# Editing a helical minibinder against a bacterial DUF1353 protein

The target is a bacterial DUF1353 domain-containing protein, possibly just one domain of it. Every structure and binding outcome here is a computational prediction, not a measurement.

Target sequence: MECIAYKSGYKYQMVMAYEVNIPIKPALDIFTDYINLTQGGLLTIKKGYAWDGPSGPTIDTPNFMRGSLVHDALYQLMRTEDEHFSKGQYRDAADRLLRSMCREDGMSWVRAWWVYHGLKIGGDAAADPSHKKATQHAPKGCEKVTT

Starting binder: NIEEEFQRFLDKQGKDLAEDIKENPEFGKEFKETFSLVKDKEGFKSPEEMREYFKKEFLEFKKQ

Backbone model:
Amino acid sequence: MECIAYKSGYKYQMVMAYEVNIPIKPALDIFTDYINLTQGGLLTIKKGYAWDGPSGPTIDTPNFMRGSLVHDALYQLMRTEDEHFSKGQYRDAADRLLRSMCREDGMSWVRAWWVYHGLKIGGDAAADPSHKKATQHAPKGCEKVTT
Amino acid sequence: NIEEEFQRFLDKQGKDLAEDIKENPEFGKEFKETFSLVKDKEGFKSPEEMREYFKKEFLEFKKQ
């Protein structure tokens, strides 16, 4: 096979799974390649999951990383599982969870306030199914390879 | 009392914000933009209304 298909732009990758109980409880269990979220609120983010870290131009500080991982996973579910995990129903809960997790990890109240409100303004597009990362192909001429 | 606790809360937020901006000046720009949009959404037009907004947030924070 002469062609590869890939996605680019990820800054971080999980080297072991992370499991956490969250207050967000879908109507049905959701199981994907890298993310599971049960009706009871057990979120599993599997080894190999890749994401860009906290959004925006700010420094990726340790008190932001755990919350940003969970938030990114929930937004991915909104993009890919929108029939059962819509942004209209779950985005605010995901944004509030990010705020609370950052606070748990030592972020200042004012910075966490900024994190939440910035997402209210800019996060709607990021959670939309139309914002899935584009598949890229190489070398020249391989644009018809499906992923 | 509550007013003294709220003033201490505000003073702490001012210190934390200044330190966050010092560590990352780009955050300062982003914070101003976000604050302006929240101000427009919430509709507060005066320092007194702004103080009441943050007092409401503070009281919710204390419940946690």
């Amino acid at each position: 096979m002469e062609c590869i298909a890939y996605k680019s732009g990820y800054k971080y990758q999980m080297v072991m799974a992370y499991e956490v109980n969250i207050p967000i409880k879908p109507a049905l269990d959701i199981f994907t390649d890298y993310i599971n979220l049960t009706q009871g609120g057990l979120l599993t983010i599997k080894k190999g999951y890749a994401w860009d870290g906290p959004s925006g131009p700010t420094i990726d500080t340790p008190n932001f990383m755990r919350g940003s991982l969970v938030h990114d996973a929930l937004y991915q579910l909104m993009r890919t599982e929108d029939e059962h995990f819509s942004k209209g129903q779950y985005r605010d809960a995901a944004d509030r969870l990010l705020r609370s997790m950052c606070r748990e990890d030592g972020m200042s109240w004012v910075r966490a306030w900024w994190v939440y409100h910035g997402l209210k303004i800019g996060g709607d597009a990021a959670a939309d199914p139309s914002h899935k990362k584009a598949t890229q192909h190489a070398p020249k001429g391989c644009e018809k390879v499906t992923t | 009392n509550i007013e003294e606790e709220f003033q201490r809360f505000l003073d702490k937020q001012g210190k934390d914000l200044a330190e966050d901006i010092k560590e990352n000046p780009e955050f300062g720009k982003e914070f101003k933009e976000t604050f302006s949009l929240v101000k427009d959404k919430e509709g507060f037009k005066s320092p007194e209304e702004m103080r009441e907004y943050f007092k409401k947030e503070f009281l919710e924070f204390k419940k946690q």

The binder's three helices gather around a target helix bearing Trp109, Trp113 and Trp114. From binder helix 1, Phe9 and Gln13 rest on target Trp109, while Asp16 and Asp20 meet target Ser108. Helix 2 runs from the target's Pro57 loop to its Ile121, laying Phe27, Phe31, Thr34 and Phe35 against the tryptophans. Helix 3 adds Tyr53, Phe54 and Phe61, and its Glu57 forms a salt bridge with target Arg99. This design is the first running best.

## 1. D16E/F27Y/F61L

The outcome of D16E/F27Y/F61L is a large predicted loss of binding. The edits lengthen an acid beside target Ser108, add a hydroxyl to the ring against target Thr58, Arg111 and Trp114, and remove the ring on target Arg103 and Trp109. No reliable pose emerges, so the damage cannot be located.

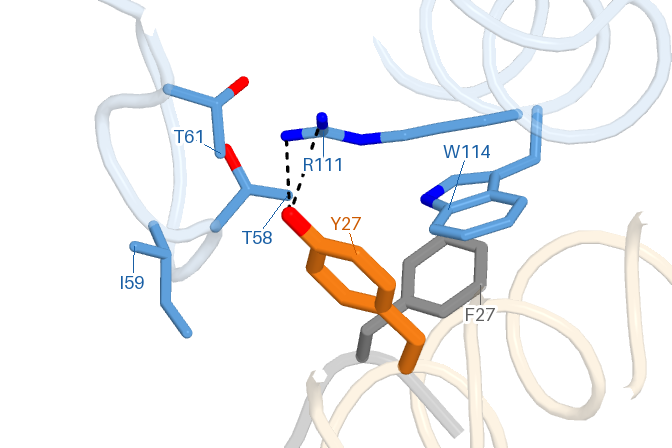
F27Y beside target Thr58, Arg111 and Trp114, with the old side chain gray, the new one orange and target residues blue. In every panel, a dashed line is a polar contact in that particular model; only those that persist from model to model count as bonds in the text.

## 2. D16S/L17I/F54N

All told, the D16S/L17I/F54N mutant is predicted to bind far more weakly, and its placement is uncertain. Binder Asp16 touched target Ser108, and Leu17 only grazed target Val110. I suspect F54N, which puts a polar amide where a ring lay on target Trp109 and Trp113, but it is not tested alone.

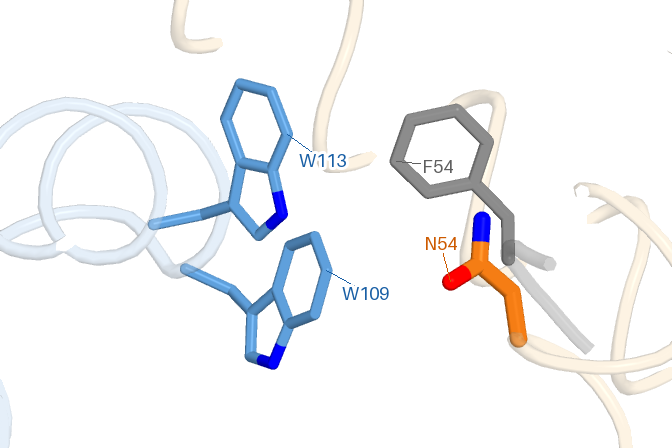
F54N near target Trp109 and Trp113, with the mutant laid onto the earlier pose.

## 3. N24F/V38T/F61Y

For N24F/V38T/F61Y, the computed effect on binding is unfavorable. Binder loop residue 24 shifts from target Ile59 to Thr61, and binder Glu26 loses target Pro57. The binder's Thr38 stays on target Trp113 and His117, while its Tyr61 keeps target Trp109 and hydrogen-bonds to Arg103. That bond may not repay a disturbed loop contact and a more polar residue 38.

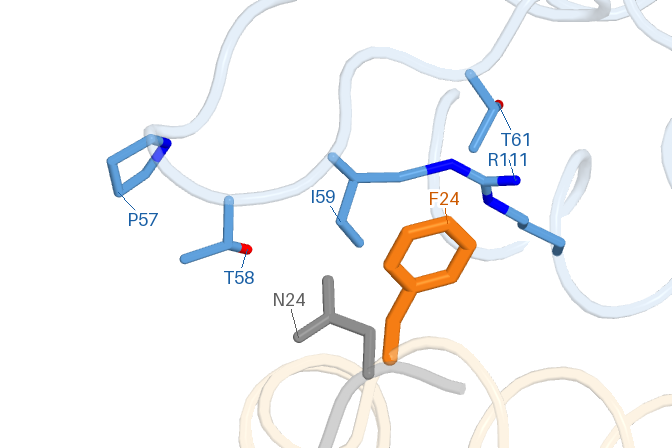
N24F near target Pro57, Ile59 and Thr61.

## 4. D16S/E30N/F31L

Introduced into the binder, D16S/E30N/F31L compromises the predicted affinity. Binder Ser16 scarcely reaches target Ser108. Asn30 gains a backbone hydrogen bond with target Trp114, but both it and binder Glu26 let go of target Pro57. Binder Leu31 still meets target Val110, Trp113 and Trp114, perhaps filling that space less well than a ring. Gains elsewhere, including a salt bridge from binder Glu60 to target Arg96, do not compensate.

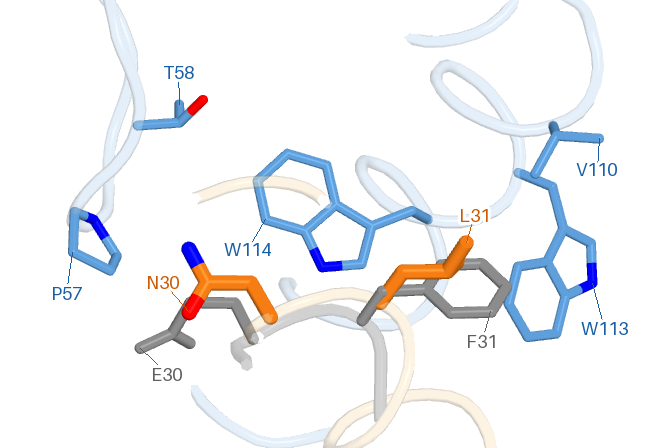
F31L and E30N among target Pro57, Val110, Trp113 and Trp114.

## 5. F9A/L17A

Under F9A/L17A, the modelled affinity drops sharply, and no convincing complex forms. Binder Phe9 covered target Trp109, and Leu17 brushed target Val110. Cutting both back to methyl groups probably strips helix 1 of hydrophobic bulk needed for docking or folding.

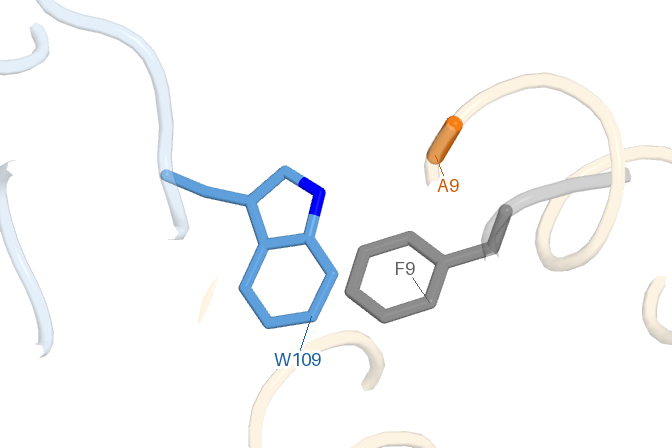
F9A beside target Trp109.

## 6. F27S/E30S

The outcome of F27S/E30S is a large loss of predicted binding, without a trustworthy pose. Both helix 2 residues lay on target Trp114, with Phe27 also reaching target Thr58 and Arg111, and Glu30 reaching target Pro57. Two serines likely leave too little to cover this patch.

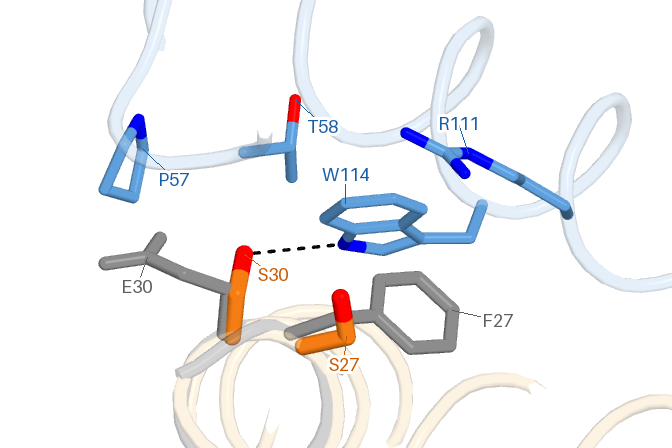
F27S and E30S facing target Pro57, Thr58, Arg111 and Trp114.

## 7. F27N/E30I/F61E

All told, the F27N/E30I/F61E mutant is predicted to bind more strongly, and it becomes the running best. Binder Asn27 keeps only target Trp114, while Ile30 offers target Pro57 and Trp114 a hydrophobic surface in place of an acid. Binder Glu61 forms a salt bridge with target Arg103, where phenylalanine merely packed.

Helix 1 adjusts too: its Leu17 and Asp20 reach target Trp114, and Asp20 and Glu23 pair with target Arg111. Hydrogen bonds from binder Asp20 to target Ser108 and binder Thr34 to target Trp114 disappear. The ring at 27 is evidently dispensable in this combination, perhaps because Ile30 supplies the cover that serine could not.

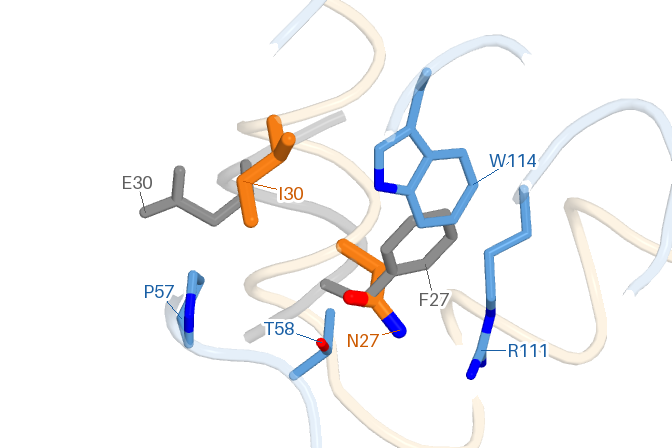
F27N and E30I beside target Pro57, Thr58, Arg111 and Trp114.

## 8. D20E/F54L

For D20E/F54L, the predicted effect on binding is favorable, and both edits join the running best. The longer binder Glu20 hydrogen-bonds to target Ser108 while lying along Arg111 and Trp114, although the salt bridges from binder positions 20 and 23 go. Binder Leu54 leaves target Trp113 and hardly touches Trp109, which binder Glu61 now contacts. Glutamate's reach is a plausible benefit, but the edits are not separated.

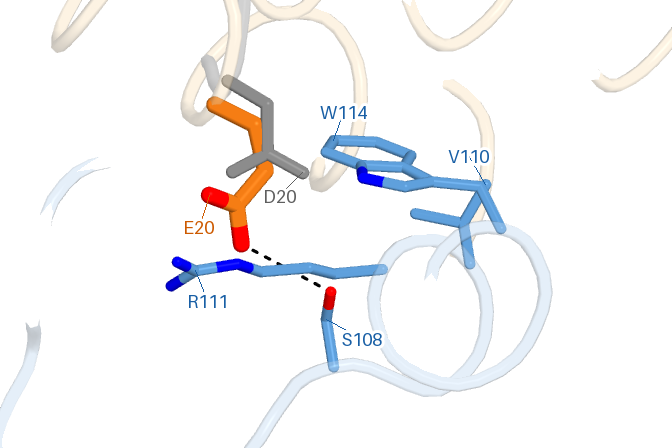
D20E near target Ser108, Arg111 and Trp114.

## 9. N24R/E57F

Introduced into the binder, N24R/E57F lowers the expected affinity. Binder Arg24 rests on target Ile59 as asparagine did. Binder Phe57 keeps target Trp109 but cannot form glutamate's salt bridge with target Arg99. Losing that pair, while adding positive charge near an arginine-rich surface, is the likely cost.

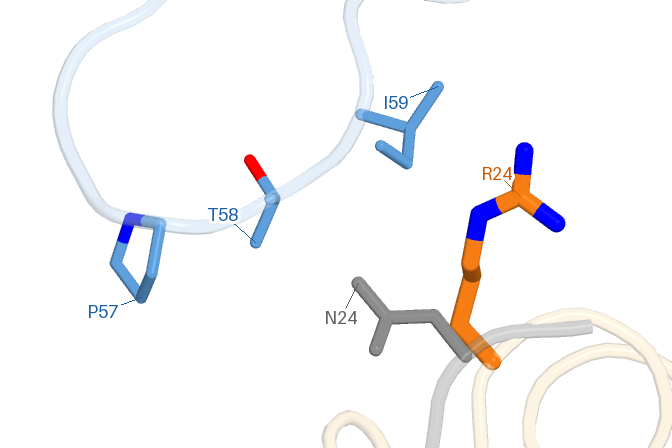
N24R beside target Pro57, Thr58 and Ile59.

## 10. L37V/V38P/Y53L

Under L37V/V38P/Y53L, the computed affinity falls steeply, leaving no dependable pose. Binder Leu37 lay on target Ile121, Val38 on target Trp113 and His117, and Tyr53 hydrogen-bonded to target Trp113. The edits shrink side chains, remove that hydroxyl and put a proline into helix 2, which may distort its backbone.

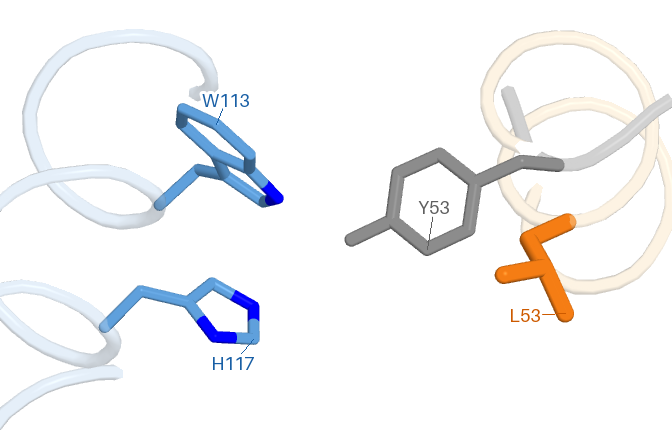
Y53L near target Trp113 and His117, with the mutant laid onto the earlier pose.

## 11. E23R/K41R

The outcome of E23R/K41R is a large predicted loss of binding, with the binder's position unresolved. Binder Glu23 and Lys41 only skimmed target Ile59 and Lys120, respectively, so their contacts explain little. Reversing the charge at 23, within reach of target Arg111, could be repulsive.

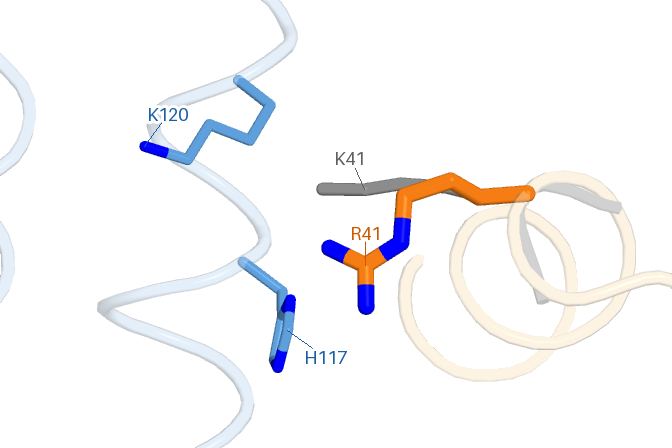
K41R near target His117 and Lys120, with the mutant laid onto the earlier pose.

## 12. Q13M/D16G/F31Y

All told, the Q13M/D16G/F31Y mutant is expected to bind much more weakly, and it finds no credible pose. Methionine cannot make binder Gln13's hydrogen bond to the target Val110 backbone. Glycine removes the side chain on target Ser108 and may loosen helix 1. Tyrosine brings a hydroxyl among target Val110, Trp113 and Trp114. Any could be responsible.

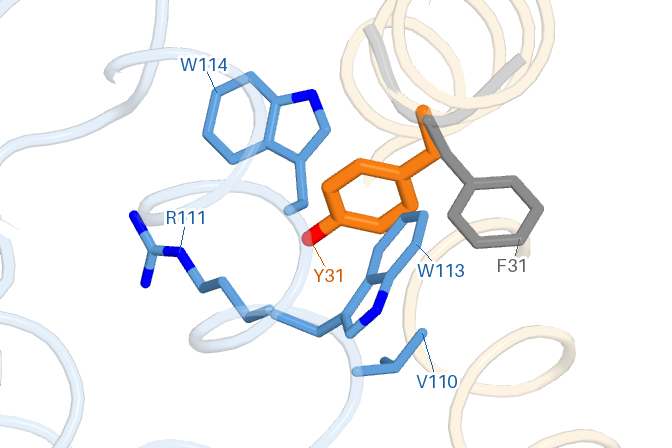
F31Y among target Val110, Trp113 and Trp114.

## 13. E19A/D40E/Y53F

For E19A/D40E/Y53F, the modelled effect on binding is favorable, making this the running best. Binder positions 19 and 40 have no lasting target contact before or after. Residue 53 gives up its hydrogen bond to target Trp113 and packs on His117 instead. Binder Glu57 now hydrogen-bonds to both, and binder Leu54 settles on target Trp113.

Some packing goes, between binder Thr34 and target Trp113 and between binder Glu57 and Glu61 and target Trp109. Removing the hydroxyl may free polar partners for Glu57, though the other edits could contribute.

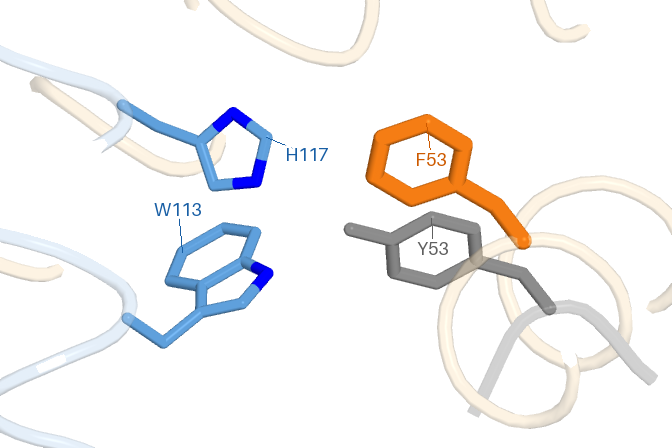
Y53F beside target Trp113 and His117.

## 14. I2L/D11K/E49D

Introduced into the binder, I2L/D11K/E49D severely compromises the predicted affinity. None of these positions holds a steady target contact in either model, yet helix 1 sits differently. Its Phe9 and Gln13 leave target Trp109, and Gln13 loses its bond to the target Val110 backbone. Instead, binder Leu10 and Lys15 meet target Trp109, and binder Phe6 meets target Trp113. The contacts do not reveal what triggers this shift.

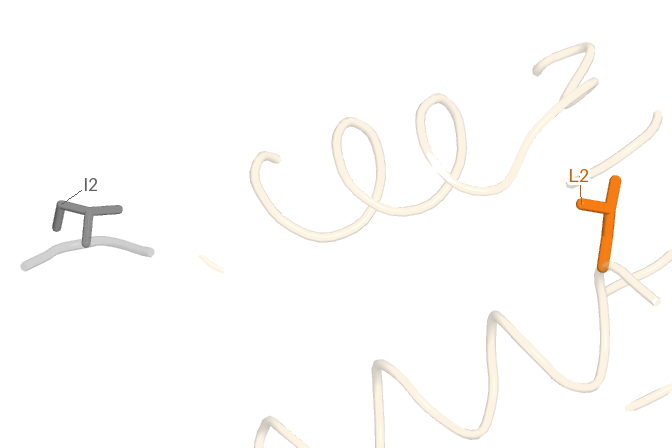
I2L, with the old binder laid onto the new pose and no target residue close enough to draw.

## 15. E20D/V38M

Under E20D/V38M, the predicted affinity declines heavily. Binder Asp20 keeps the hydrogen bond to target Ser108 but no longer lies along Arg111 and Trp114. Binder Met38 still contacts target Trp113 and His117, yet neighboring Leu37 loses target Ile121, perhaps pushed away by the longer side chain. A new hydrogen bond from binder Glu61 to target Trp109 does not offset this.

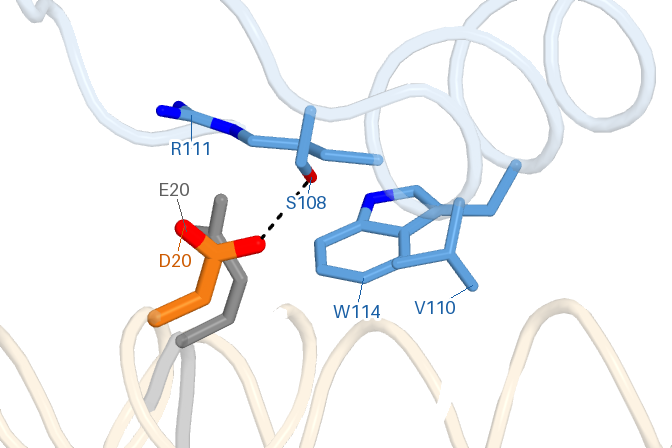
E20D near target Ser108, Arg111 and Trp114.

## 16. L17V/F53Y

The outcome of L17V/F53Y is a large loss of computed binding. Binder Val17 touches target Val110 and Arg111 as well as Trp114, and Tyr53 returns from target His117 to its hydrogen bond with Trp113. Helix 1 gains contacts through Phe6 and Phe9, and its Asp16 now hydrogen-bonds to target Ser108. However, binder Gln13 again loses target Trp109 and the Val110 backbone, suggesting that correct seating of this helix matters more than extra contacts.

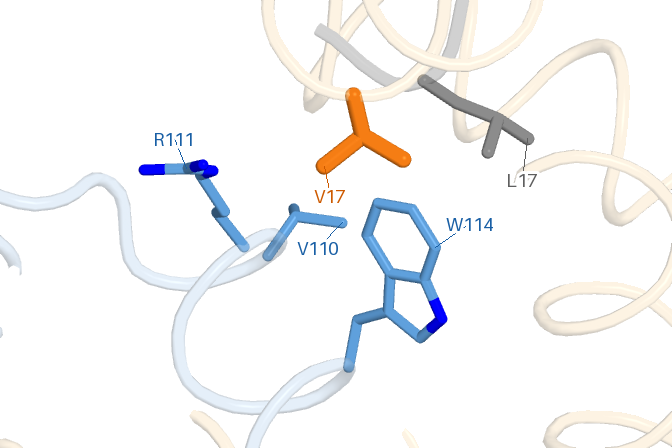
L17V near target Val110, Arg111 and Trp114, with the old binder laid onto the new pose.

## 17. I2L/F35Y/F44L

All told, the I2L/F35Y/F44L mutant is predicted to bind about as well as the running best, so it is not adopted. Binder positions 2 and 44 remain without steady target contacts. Binder Tyr35 eases away from target Trp113, while binder Glu57 regains target Trp109. Since I2L is tolerated here, D11K or E49D looks the likelier problem in mutant 14.

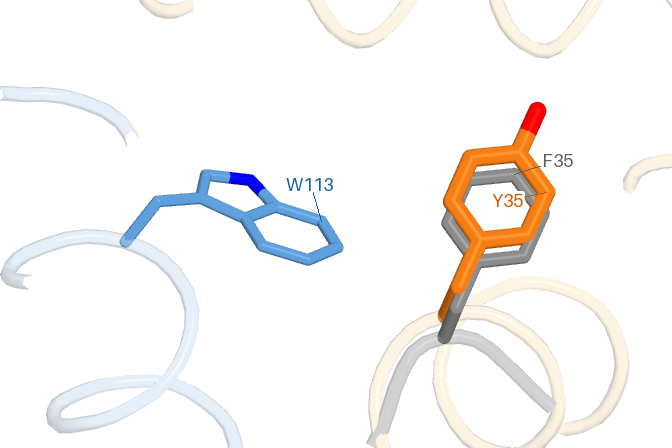
F35Y beside target Trp113.

## 18. E20R/V38F

For E20R/V38F, the predicted effect on binding is strongly unfavorable, and no pose can be trusted. Arginine replaces the binder acid that met target Ser108, Arg111 and Trp114, probably setting like charges together. Phenylalanine may also crowd the space that binder Val38 occupied against target Trp113 and His117.

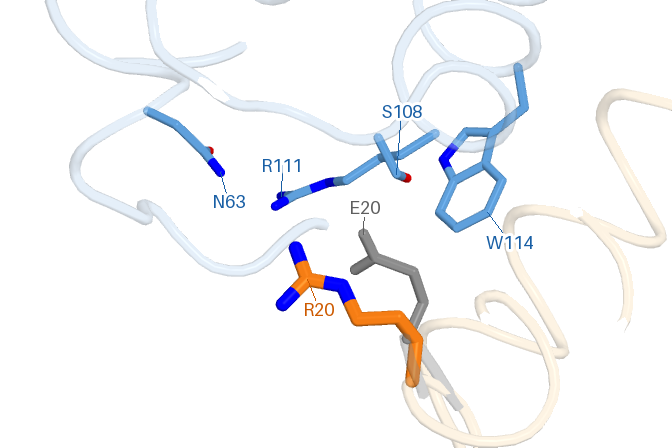
E20R near target Ser108, Arg111 and Trp114, with the mutant laid onto the earlier pose.

## The final design and what the target asks for

The best design is mutant 13, carrying E19A/D20E/F27N/E30I/D40E/Y53F/F54L/F61E. It is predicted to bind far better than the start, with a confidently modelled interface.

Final binder: NIEEEFQRFLDKQGKDLAAEIKENPENGKIFKETFSLVKEKEGFKSPEEMREFLKKEFLEEKKQ

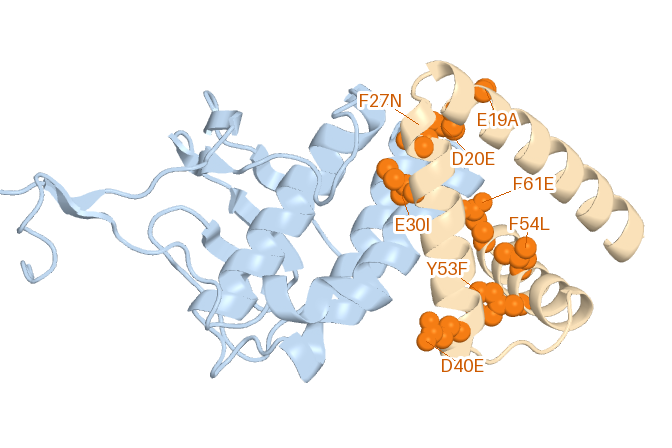
The final complex, with the target pale blue, the binder pale orange and side chains that differ from the start as orange spheres.

The predictions favor hydrophobic cover for the target's tryptophans: binder Phe9 on Trp109, Leu17 and Ile30 on Trp114, Leu54 on Trp113, and Phe31 across Val110, Trp113 and Trp114. Further along, they favor binder Leu37 on target Ile121, with Phe53 and a compact Val38 against target His117. Binder position 27 can be a modest asparagine when position 30 is isoleucine.

Around that patch, the models favor glutamates: binder Glu20 along target Ser108 and Arg111, Glu57 engaging target Arg99, Trp113 and His117, and Glu61 pairing with target Arg103. Binder Gln13 appears to seat helix 1 through its bond to the target Val110 backbone.

The predictions argue against arginine at binder positions 20, 23 and 24, against trimming the large hydrophobic residues of helix 1, and against proline, polarity or extra bulk at 38. Even edits away from the interface can unseat the binder. Because every mutant combines edits, these preferences are inferences about individual positions.